Designing a minibinder against a small secreted protein

The target is a small secreted protein, possibly one domain of it: MLPSTLTLLSLALSAVAQLSNLTTPNLNLTALSARDGESTLECWQLANPFQQTTESGITGSLQLSLGELANASYSVVPARFDGGFHHAPAFQYVLFISGLVHISLYKGKDEAWIQGGKYGLIIAADTADRTTHGHLTRYPSAADTVAVSLPIKDRDGFKYSVLHQGPCTEDEVVGL

The starting binder: MAQIPIDPELKSKFTEEELADLHEDFVAKGYKSGGKHFYKDRKEFLESVDEDSLDEKDRARLQRFLEFFREKDQ

Predicted structure:
């Protein structure tokens, strides 16, 4: 019957739409970037979506490859430390494991407070060839701040879109 | 992950270290760092602090924070 066929197709289309919403979120990260020779803060969406992995021990979990990384470093920044203005030493991920980071800019009003842990992953892309002053980092926590820096090998192949100026909101990251 | 930028009036009344301490205590209690309820949630947190657990300096700081966030939440 023609009405029954149309009903089944409509239900199938609805199910596909729901599955697509559940299986392909993208990672959003606060990024230090550059515009007009000065460092900026932006919210970046990475172009590759999460995939459900078949990896043993975490089967069905969402996973995203971060790509090839170069020599990493582990840093312990003392409590109440003023890092001053500096450039990103490389195009890199920075994972703040613990502590608190306050990033501000030479030009503009954007700033970011990065809590170590769950929301501690950012991108630093404001290398010396792209910005004059870099960014100001202070570590105002009463505790040490622990970070891992993970240089990204393929800058030219790194694909993202800018969601907006200023850092990502907590809700934008939690939208995983 | 970034939090909502700090209110300029808040920055004028408190040091960076004081704001960091508030933020870290607030998040350690499980509150969201940002959102449209910024002043209300921080007021509620501050009102929940056990003043007897604090030394004189920290009690004075708590009262300065309470005064600010109660006013902003009106």
């Amino acid at each position: 019957m023609l009405p029954s066929t149309l009903t089944l197709l409509s239900l199938a289309l609805s199910a596909v739409a729901q599955l697509s919403n559940l299986t392909t979120p993208n990672l959003n990260l606060t990024a230090l970037s550059a515009r007009d020779g000065e460092s900026t803060l932006e919210c970046w969406q990475l172009a590759n979506p999460f995939q459900q992995t078949t990896e043993s021990g975490i089967t069905g979990s969402l996973q995203l490859s971060l790509g090839e990384l170069a020599n990493a470093s582990y840093s312990v920044v003392p409590a109440r430390f003023d890092g001053g203005f500096h450039h990103a030493p490389a195009f890199q991920y920075v994972l703040f494991i613990s502590g608190l980071v306050h990033i501000s800019l030479y030009k503009g009003k954007d700033e970011a407070w990065i809590q170590g842990g769950k929301y501690g992953l950012i991108i630093a892309a404001d290398t010396a060839d792209r910005t004059t002053h870099g960014h100001l980092t202070r570590y105002p926590s009463a505790a040490d701040t622990v970070a891992v820096s993970l240089p990204i090998k393929d800058r030219d192949g790194f694909k993202y879109s800018v969601l907006h100026q200023g850092p990502c909101t907590e809700d934008e990251v939690v939208g995983l | 992950m970034a939090q909502i930028p700090i209110d300029p009036e808040l920055k004028s009344k408190f040091t960076e270290e004081e704001l960091a301490d508030l933020h870290e205590d607030f998040v350690a209690k499980g509150y969201k760092s940002g959102g449209k309820h910024f002043y209300k949630d921080r007021k509620e947190f501050l009102e929940s602090v056990d003043e007897d657990s604090l030394d004189e300096k920290d009690r004075a700081r708590l009262q300065r924070f309470l005064e600010f966030f109660r006013e902003k939440d009106q």

Every structure and binding outcome here comes from computation, not experiment.

What happens when the binder takes lysine in place of Pro8, aspartate in place of Glu16 and arginine in place of Lys32? Prediction: the mutations are about neutral, and the starting design remains the running best. Lys8 only grazes target Lys109. The shorter Asp16, in helix 2, keeps the hydrogen bond to target His102 but loses target Arg138, while loop residue Arg32 adds a salt bridge to target Glu170. Gains and losses may cancel.

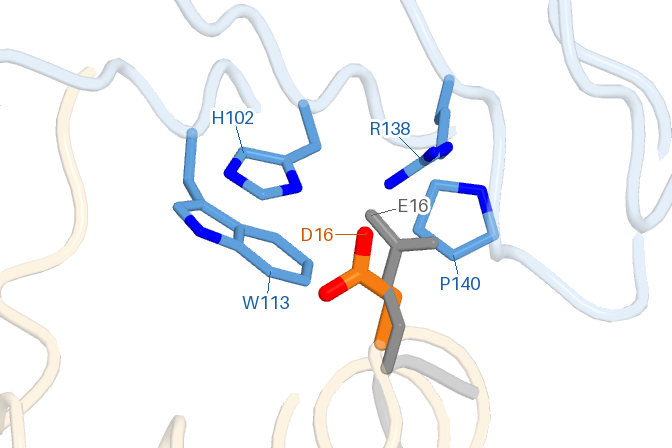
Aspartate in place of Glu16 near target His102, Trp113 and Arg138, with old side chains gray, new ones orange and target residues blue. In every panel, a dashed line is a polar contact in that particular model; the text counts only contacts that most of the models share.

What about isoleucine in place of both Lys11 and Glu17, lysine in place of Leu19 and glutamate in place of Lys32? Prediction: binding is far worse, with no reliable pose. Lys11 and Lys32 form salt bridges with target Glu111 and Asp171, respectively, which neither replacement can make.

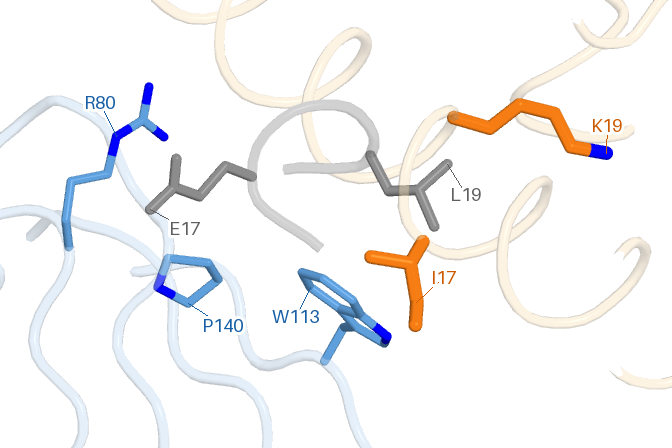
Ile17 and Lys19, laid onto the earlier pose, near target Arg80 and Trp113.

How does the binder fare with asparagine in place of Gln3, alanine in place of Glu16 and glutamine in place of Glu24? Prediction: it falls far behind, its placement uncertain. Alanine's side chain cannot hydrogen-bond to target His102, and glutamine removes a charge beside target Ser141. Either could matter.

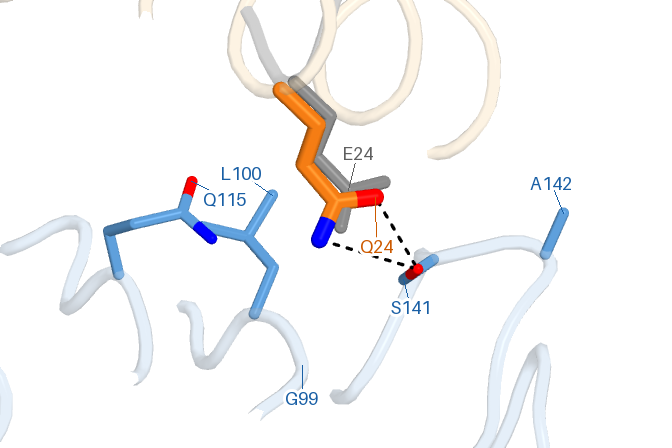
Glutamine in place of Glu24 near target Leu100 and Ser141.

And with glutamine in place of Glu17, proline in place of Glu24 and glutamate in place of Lys32? Prediction: binding is greatly impaired, and no dependable complex emerges. Proline may distort helix 2 where it meets target Leu100 and Ser141, while Glu32 could repel target Glu170 and Asp171.

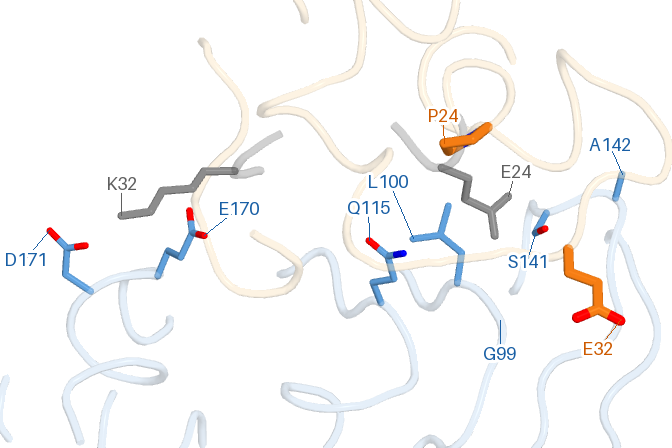
Pro24 and Glu32 with target Leu100, Ser141, Glu170 and Asp171.

What do lysine in place of Pro8 and threonine in place of Gly34 do? Prediction: little changes, and neither is kept. Loop residue Thr34 rests against target Glu170, but Lys8, in helix 1, brings like charge near target Lys109.

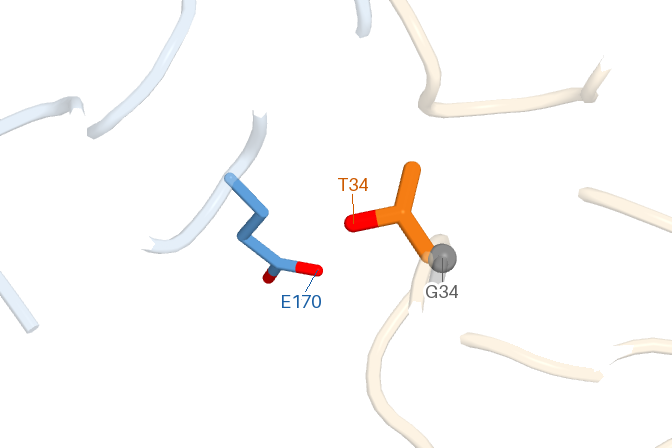
Threonine in place of Gly34 beside target Glu170.

What follows from valine in place of Ala2, leucine in place of Gln3, phenylalanine in place of Val27 and asparagine in place of Ser33? Prediction: the variant binds worse, and its pose is doubtful. Ser33's hydrogen bonds to target Glu170 may be disturbed, or the greasier N-terminal loop may fit poorly near target Trp113.

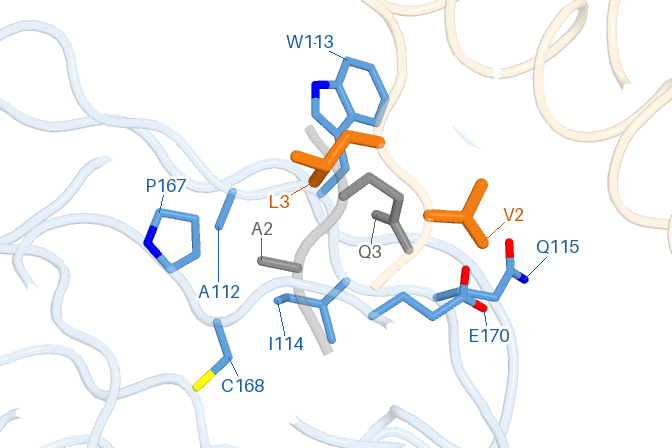
Val2 and Leu3, laid onto the earlier pose, near target Trp113 and Pro167.

How about valine in place of Ile6 and glutamate in place of Asp21? Prediction: the pair is roughly neutral and is not retained. Val6 only brushes the target. Glu21 loses the salt bridge to target Arg80, suggesting that this bridge is dispensable here.

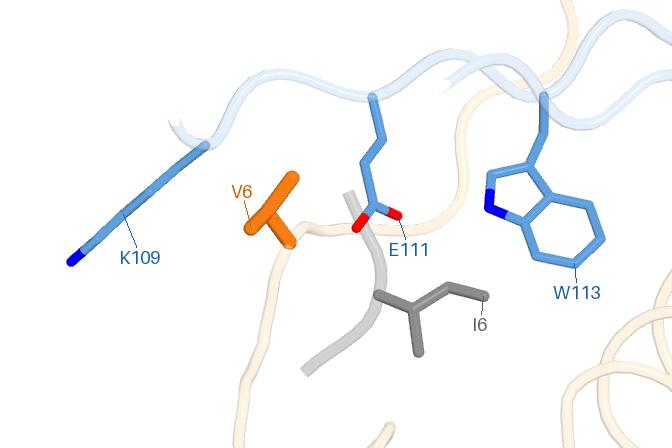
Valine in place of Ile6 near target Lys109, Glu111 and Trp113.

What comes of valine in place of Ile4, lysine in place of Pro8 and glutamine in place of Lys11? Prediction: the modelled interface improves, making this the running best. Loop residue Val4 settles against target Trp113, where isoleucine had no steady contact. In helix 1, Gln11 trades a salt bridge for hydrogen bonds to target Glu111 and Trp113, as suits an amide that can both donate and accept. Lys8 hardly reaches the target, so the other mutations seem likelier contributors.

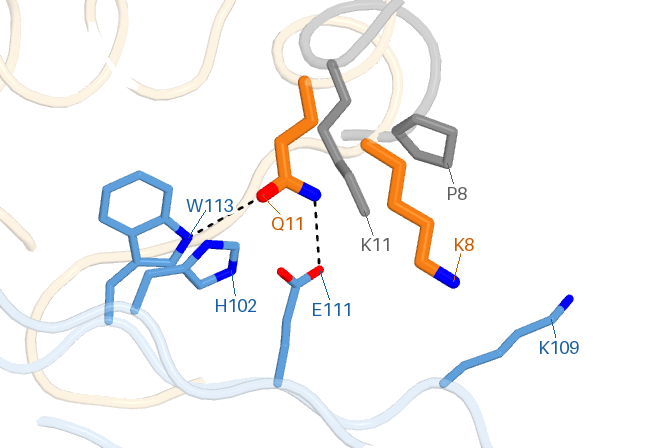
Gln11 and Lys8 near target Lys109, Glu111 and Trp113.

What if helix 2 now takes aspartate in place of Glu16 and isoleucine in place of Leu19? Prediction: the variant comes out ahead and becomes the running best. Asp16 retains the hydrogen bond to target His102, and Ile19 lies against target Trp113, which leucine only skimmed. Binder Gln3 also gains hydrogen bonds to the target's backbone. Fuller hydrophobic cover of the tryptophan may help, though neither mutation is tested alone.

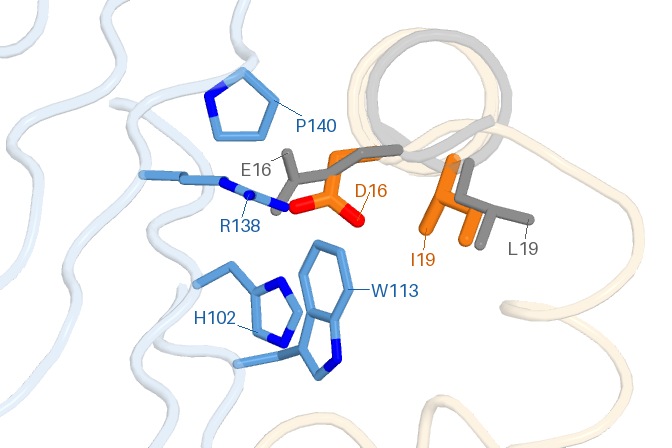
Asp16 and Ile19 near target His102, Trp113 and Pro140.

What is the effect of tryptophan in place of both Ile6 and Asp16, with glutamine in place of Ala20? Prediction: it is strongly deleterious, leaving the binder's position unresolved. Ile6 and Asp16 already touch target Trp113, and Ala20 sits against target Leu100 and Pro140, so larger side chains may not fit.

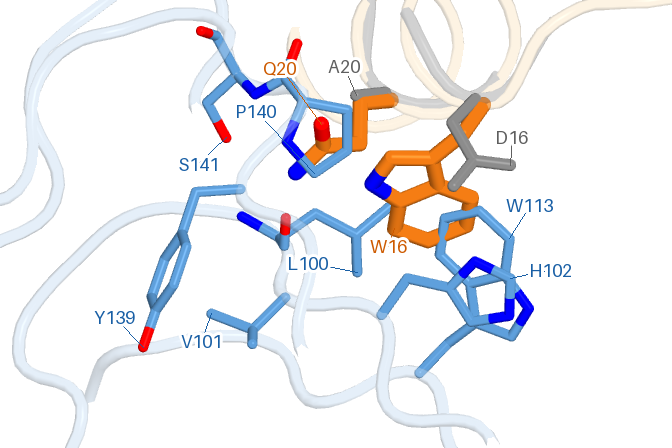
Trp16 and Gln20, laid onto the earlier pose, near target His102, Trp113 and Pro140.

What about isoleucine in place of Val4, methionine in place of Asp16, lysine in place of Glu17 and serine in place of Ala20? Prediction: binding is much worse, without a trustworthy pose. Methionine gives up the carboxylate that bonds to target His102, Lys17 could repel target Arg80, and Ser20 puts a hydroxyl in a nonpolar contact.

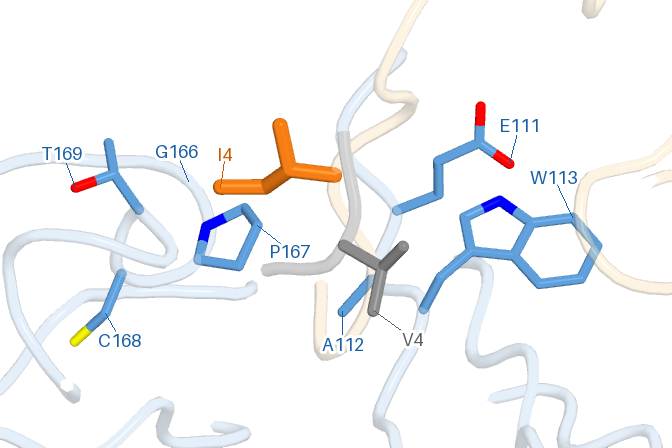
Isoleucine in place of Val4, laid onto the earlier pose, near target Trp113 and Pro167.

How do histidine in place of Gln11, aspartate in place of Glu17 and leucine in place of Gly35 fare? Prediction: they come out far behind, with no settled pose. Histidine may miss glutamine's hydrogen bond to target Glu111, and the shorter Asp17 may not reach target Arg80 and Pro140.

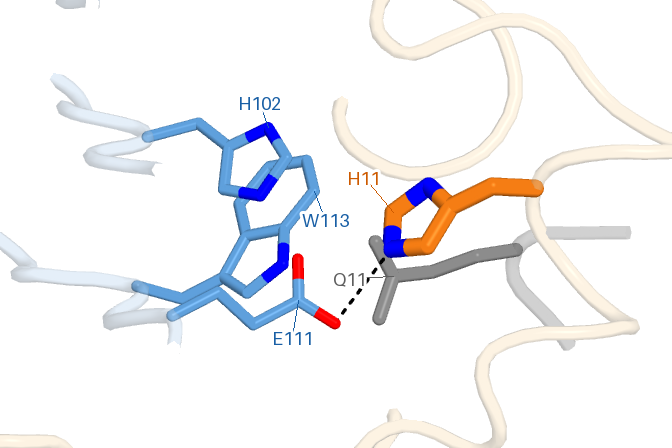
Histidine in place of Gln11 near target Glu111 and Trp113.

What happens in the loops with glycine in place of Ala2, threonine in place of Gly34, alanine in place of Gly35 and asparagine in place of His37? Prediction: binding improves, and all four join the running best. Gly2 leaves target Trp113, and binder Gln3 shifts its backbone hydrogen bond from target Glu170 to Cys168. Ala35 takes over from position 34 in bonding to target Glu170 through the backbone, while Asn37 makes no steady contact. Glycine's flexibility may let the N-terminus seat better, but the credit cannot be divided.

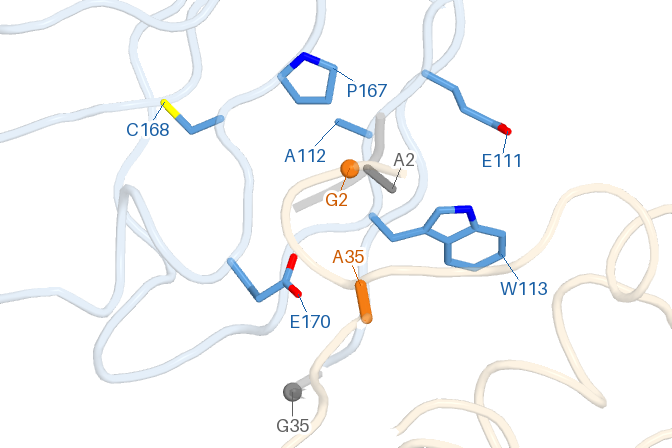
Gly2 and Ala35 with target Trp113, Cys168 and Glu170.

What do lysine in place of Ser12 and alanine in place of Glu44 bring? Prediction: binding is essentially unchanged, so the running best stands. These positions, in helices 1 and 3, have no steady target contact before or after.

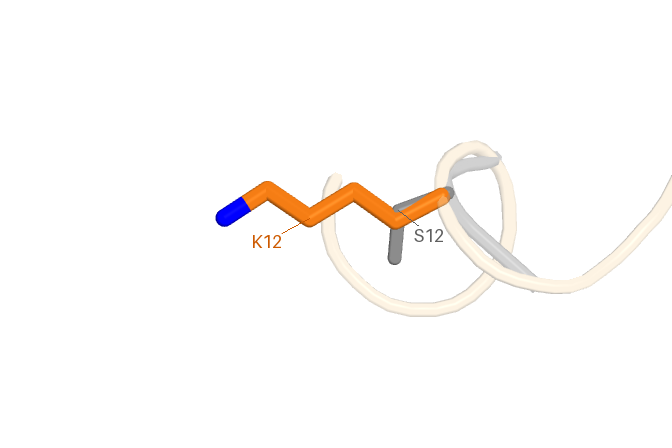
Lysine in place of Ser12, with no target residue close enough to draw.

And serine in place of Asp16, proline in place of Glu24, serine in place of Ala35 and glutamate in place of Lys36? Prediction: the modelled interface deteriorates sharply, and no firm pose is found. Helix 2 loses the carboxylates that bond to target His102 and Ser141, and proline may also bend it.

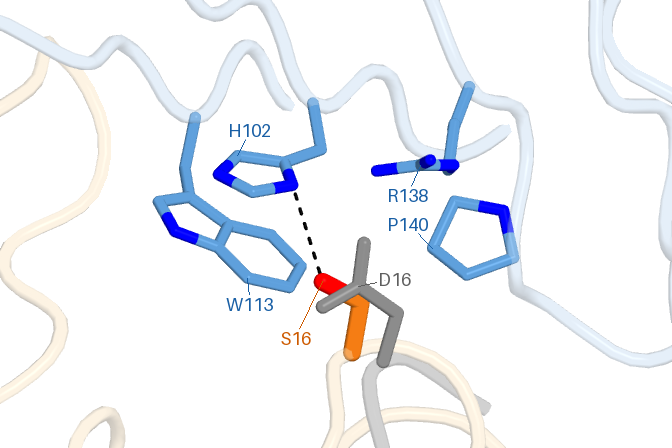
Serine in place of Asp16 near target His102 and Trp113.

What results from glutamate in place of Gln3, arginine in place of Gln11, leucine in place of Ala20 and lysine in place of Ala35? Prediction: binding is severely impaired, and the arrangement is uncertain. Gln3 hydrogen-bonds to target Thr30 and the backbone of target Tyr119, and a carboxylate cannot donate as its amide does. Leu20 may also crowd target Leu100 and Pro140.

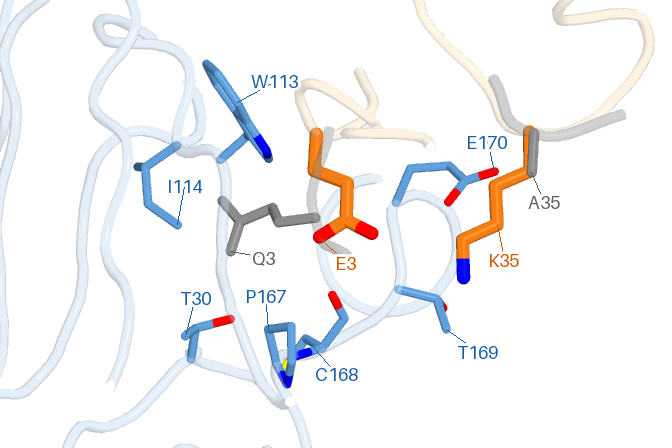
Glu3 and Lys35, laid onto the earlier pose, with target Thr30, Cys168 and Glu170.

What about tyrosine in place of Ile6 and valine in place of Lys8? Prediction: the variant binds far worse. In the running best, Lys8 forms a salt bridge with target Glu111 and a hydrogen bond to the backbone of target Lys109; valine makes neither. Tyr6 touches target Glu111 and Trp113, but binder Val4, Ala20 and Glu24 lose contact with target Leu100, suggesting a shifted fit.

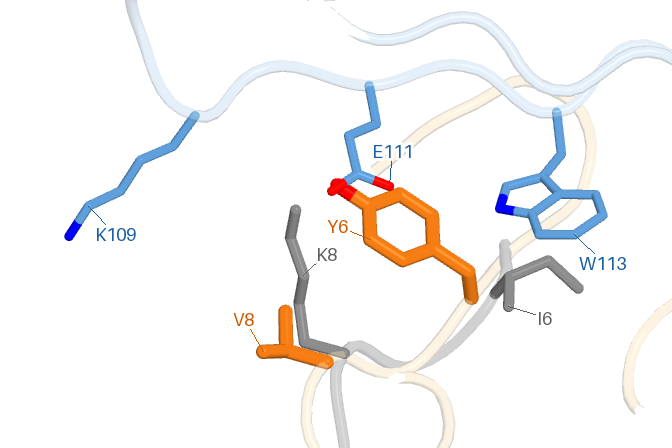
Tyr6 and Val8 near target Lys109, Glu111 and Trp113.

What do threonine in place of Ser48, glycine in place of Asp58 and arginine in place of Gln63 do? Prediction: the variant lands far behind. These sites in helices 3 and 4 have no steady target contact, although binder Gln3 loses its backbone bond to target Cys168. The contacts hardly explain so large a drop; glycine might destabilize helix 4.

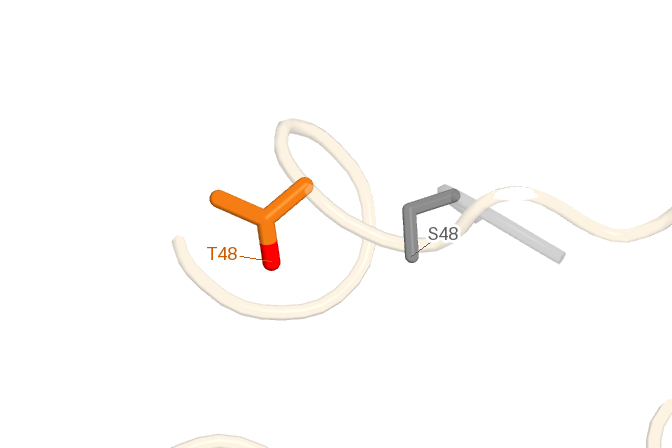
Threonine in place of Ser48, with the old binder laid onto the new pose and no target residue close enough to draw.

The overall best, predicted to bind far better than the start, is the variant that added Gly2, Thr34, Ala35 and Asn37: MGQVPIDKELQSKFTDEEIADLHEDFVAKGYKSTAKNFYKDRKEFLESVDEDSLDEKDRARLQRFLEFFREKDQ

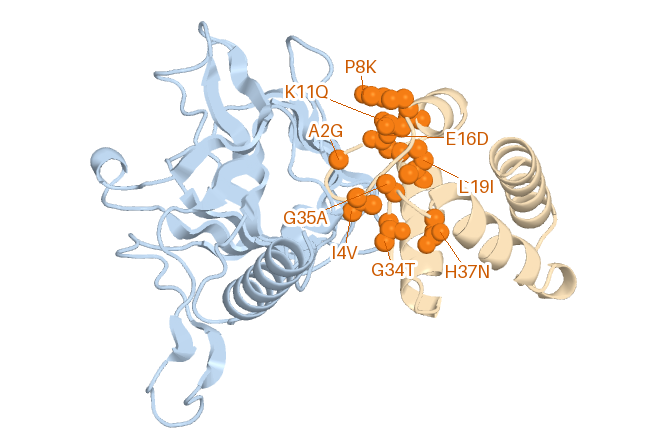
The final complex, target pale blue and binder pale orange, with side chains that differ from the start as orange spheres.

What does this target want? The predictions favor surrounding target Trp113 with modest aliphatic side chains, the binder's Val4, Ile6 and Ile19, and keeping a small Ala20 against target Leu100 and Pro140. Around these they favor polar partners: Gln3 for target Thr30 and Tyr119, Lys8 and Gln11 for target Glu111, an acid at 16 for target His102, Glu17 beside target Arg80, His23 for target Gln115 and Glu24 for target Ser141. Backbone hydrogen bonds from binder positions 3, 4 and 35 hold the loops to the target.

With the caution that mutations always came in groups, the predictions argue against bulk at binder positions 6 and 20, losing the acid at 16, replacing Glu17, proline at 24, negative charge at 32 and, possibly, glycine within helix 4.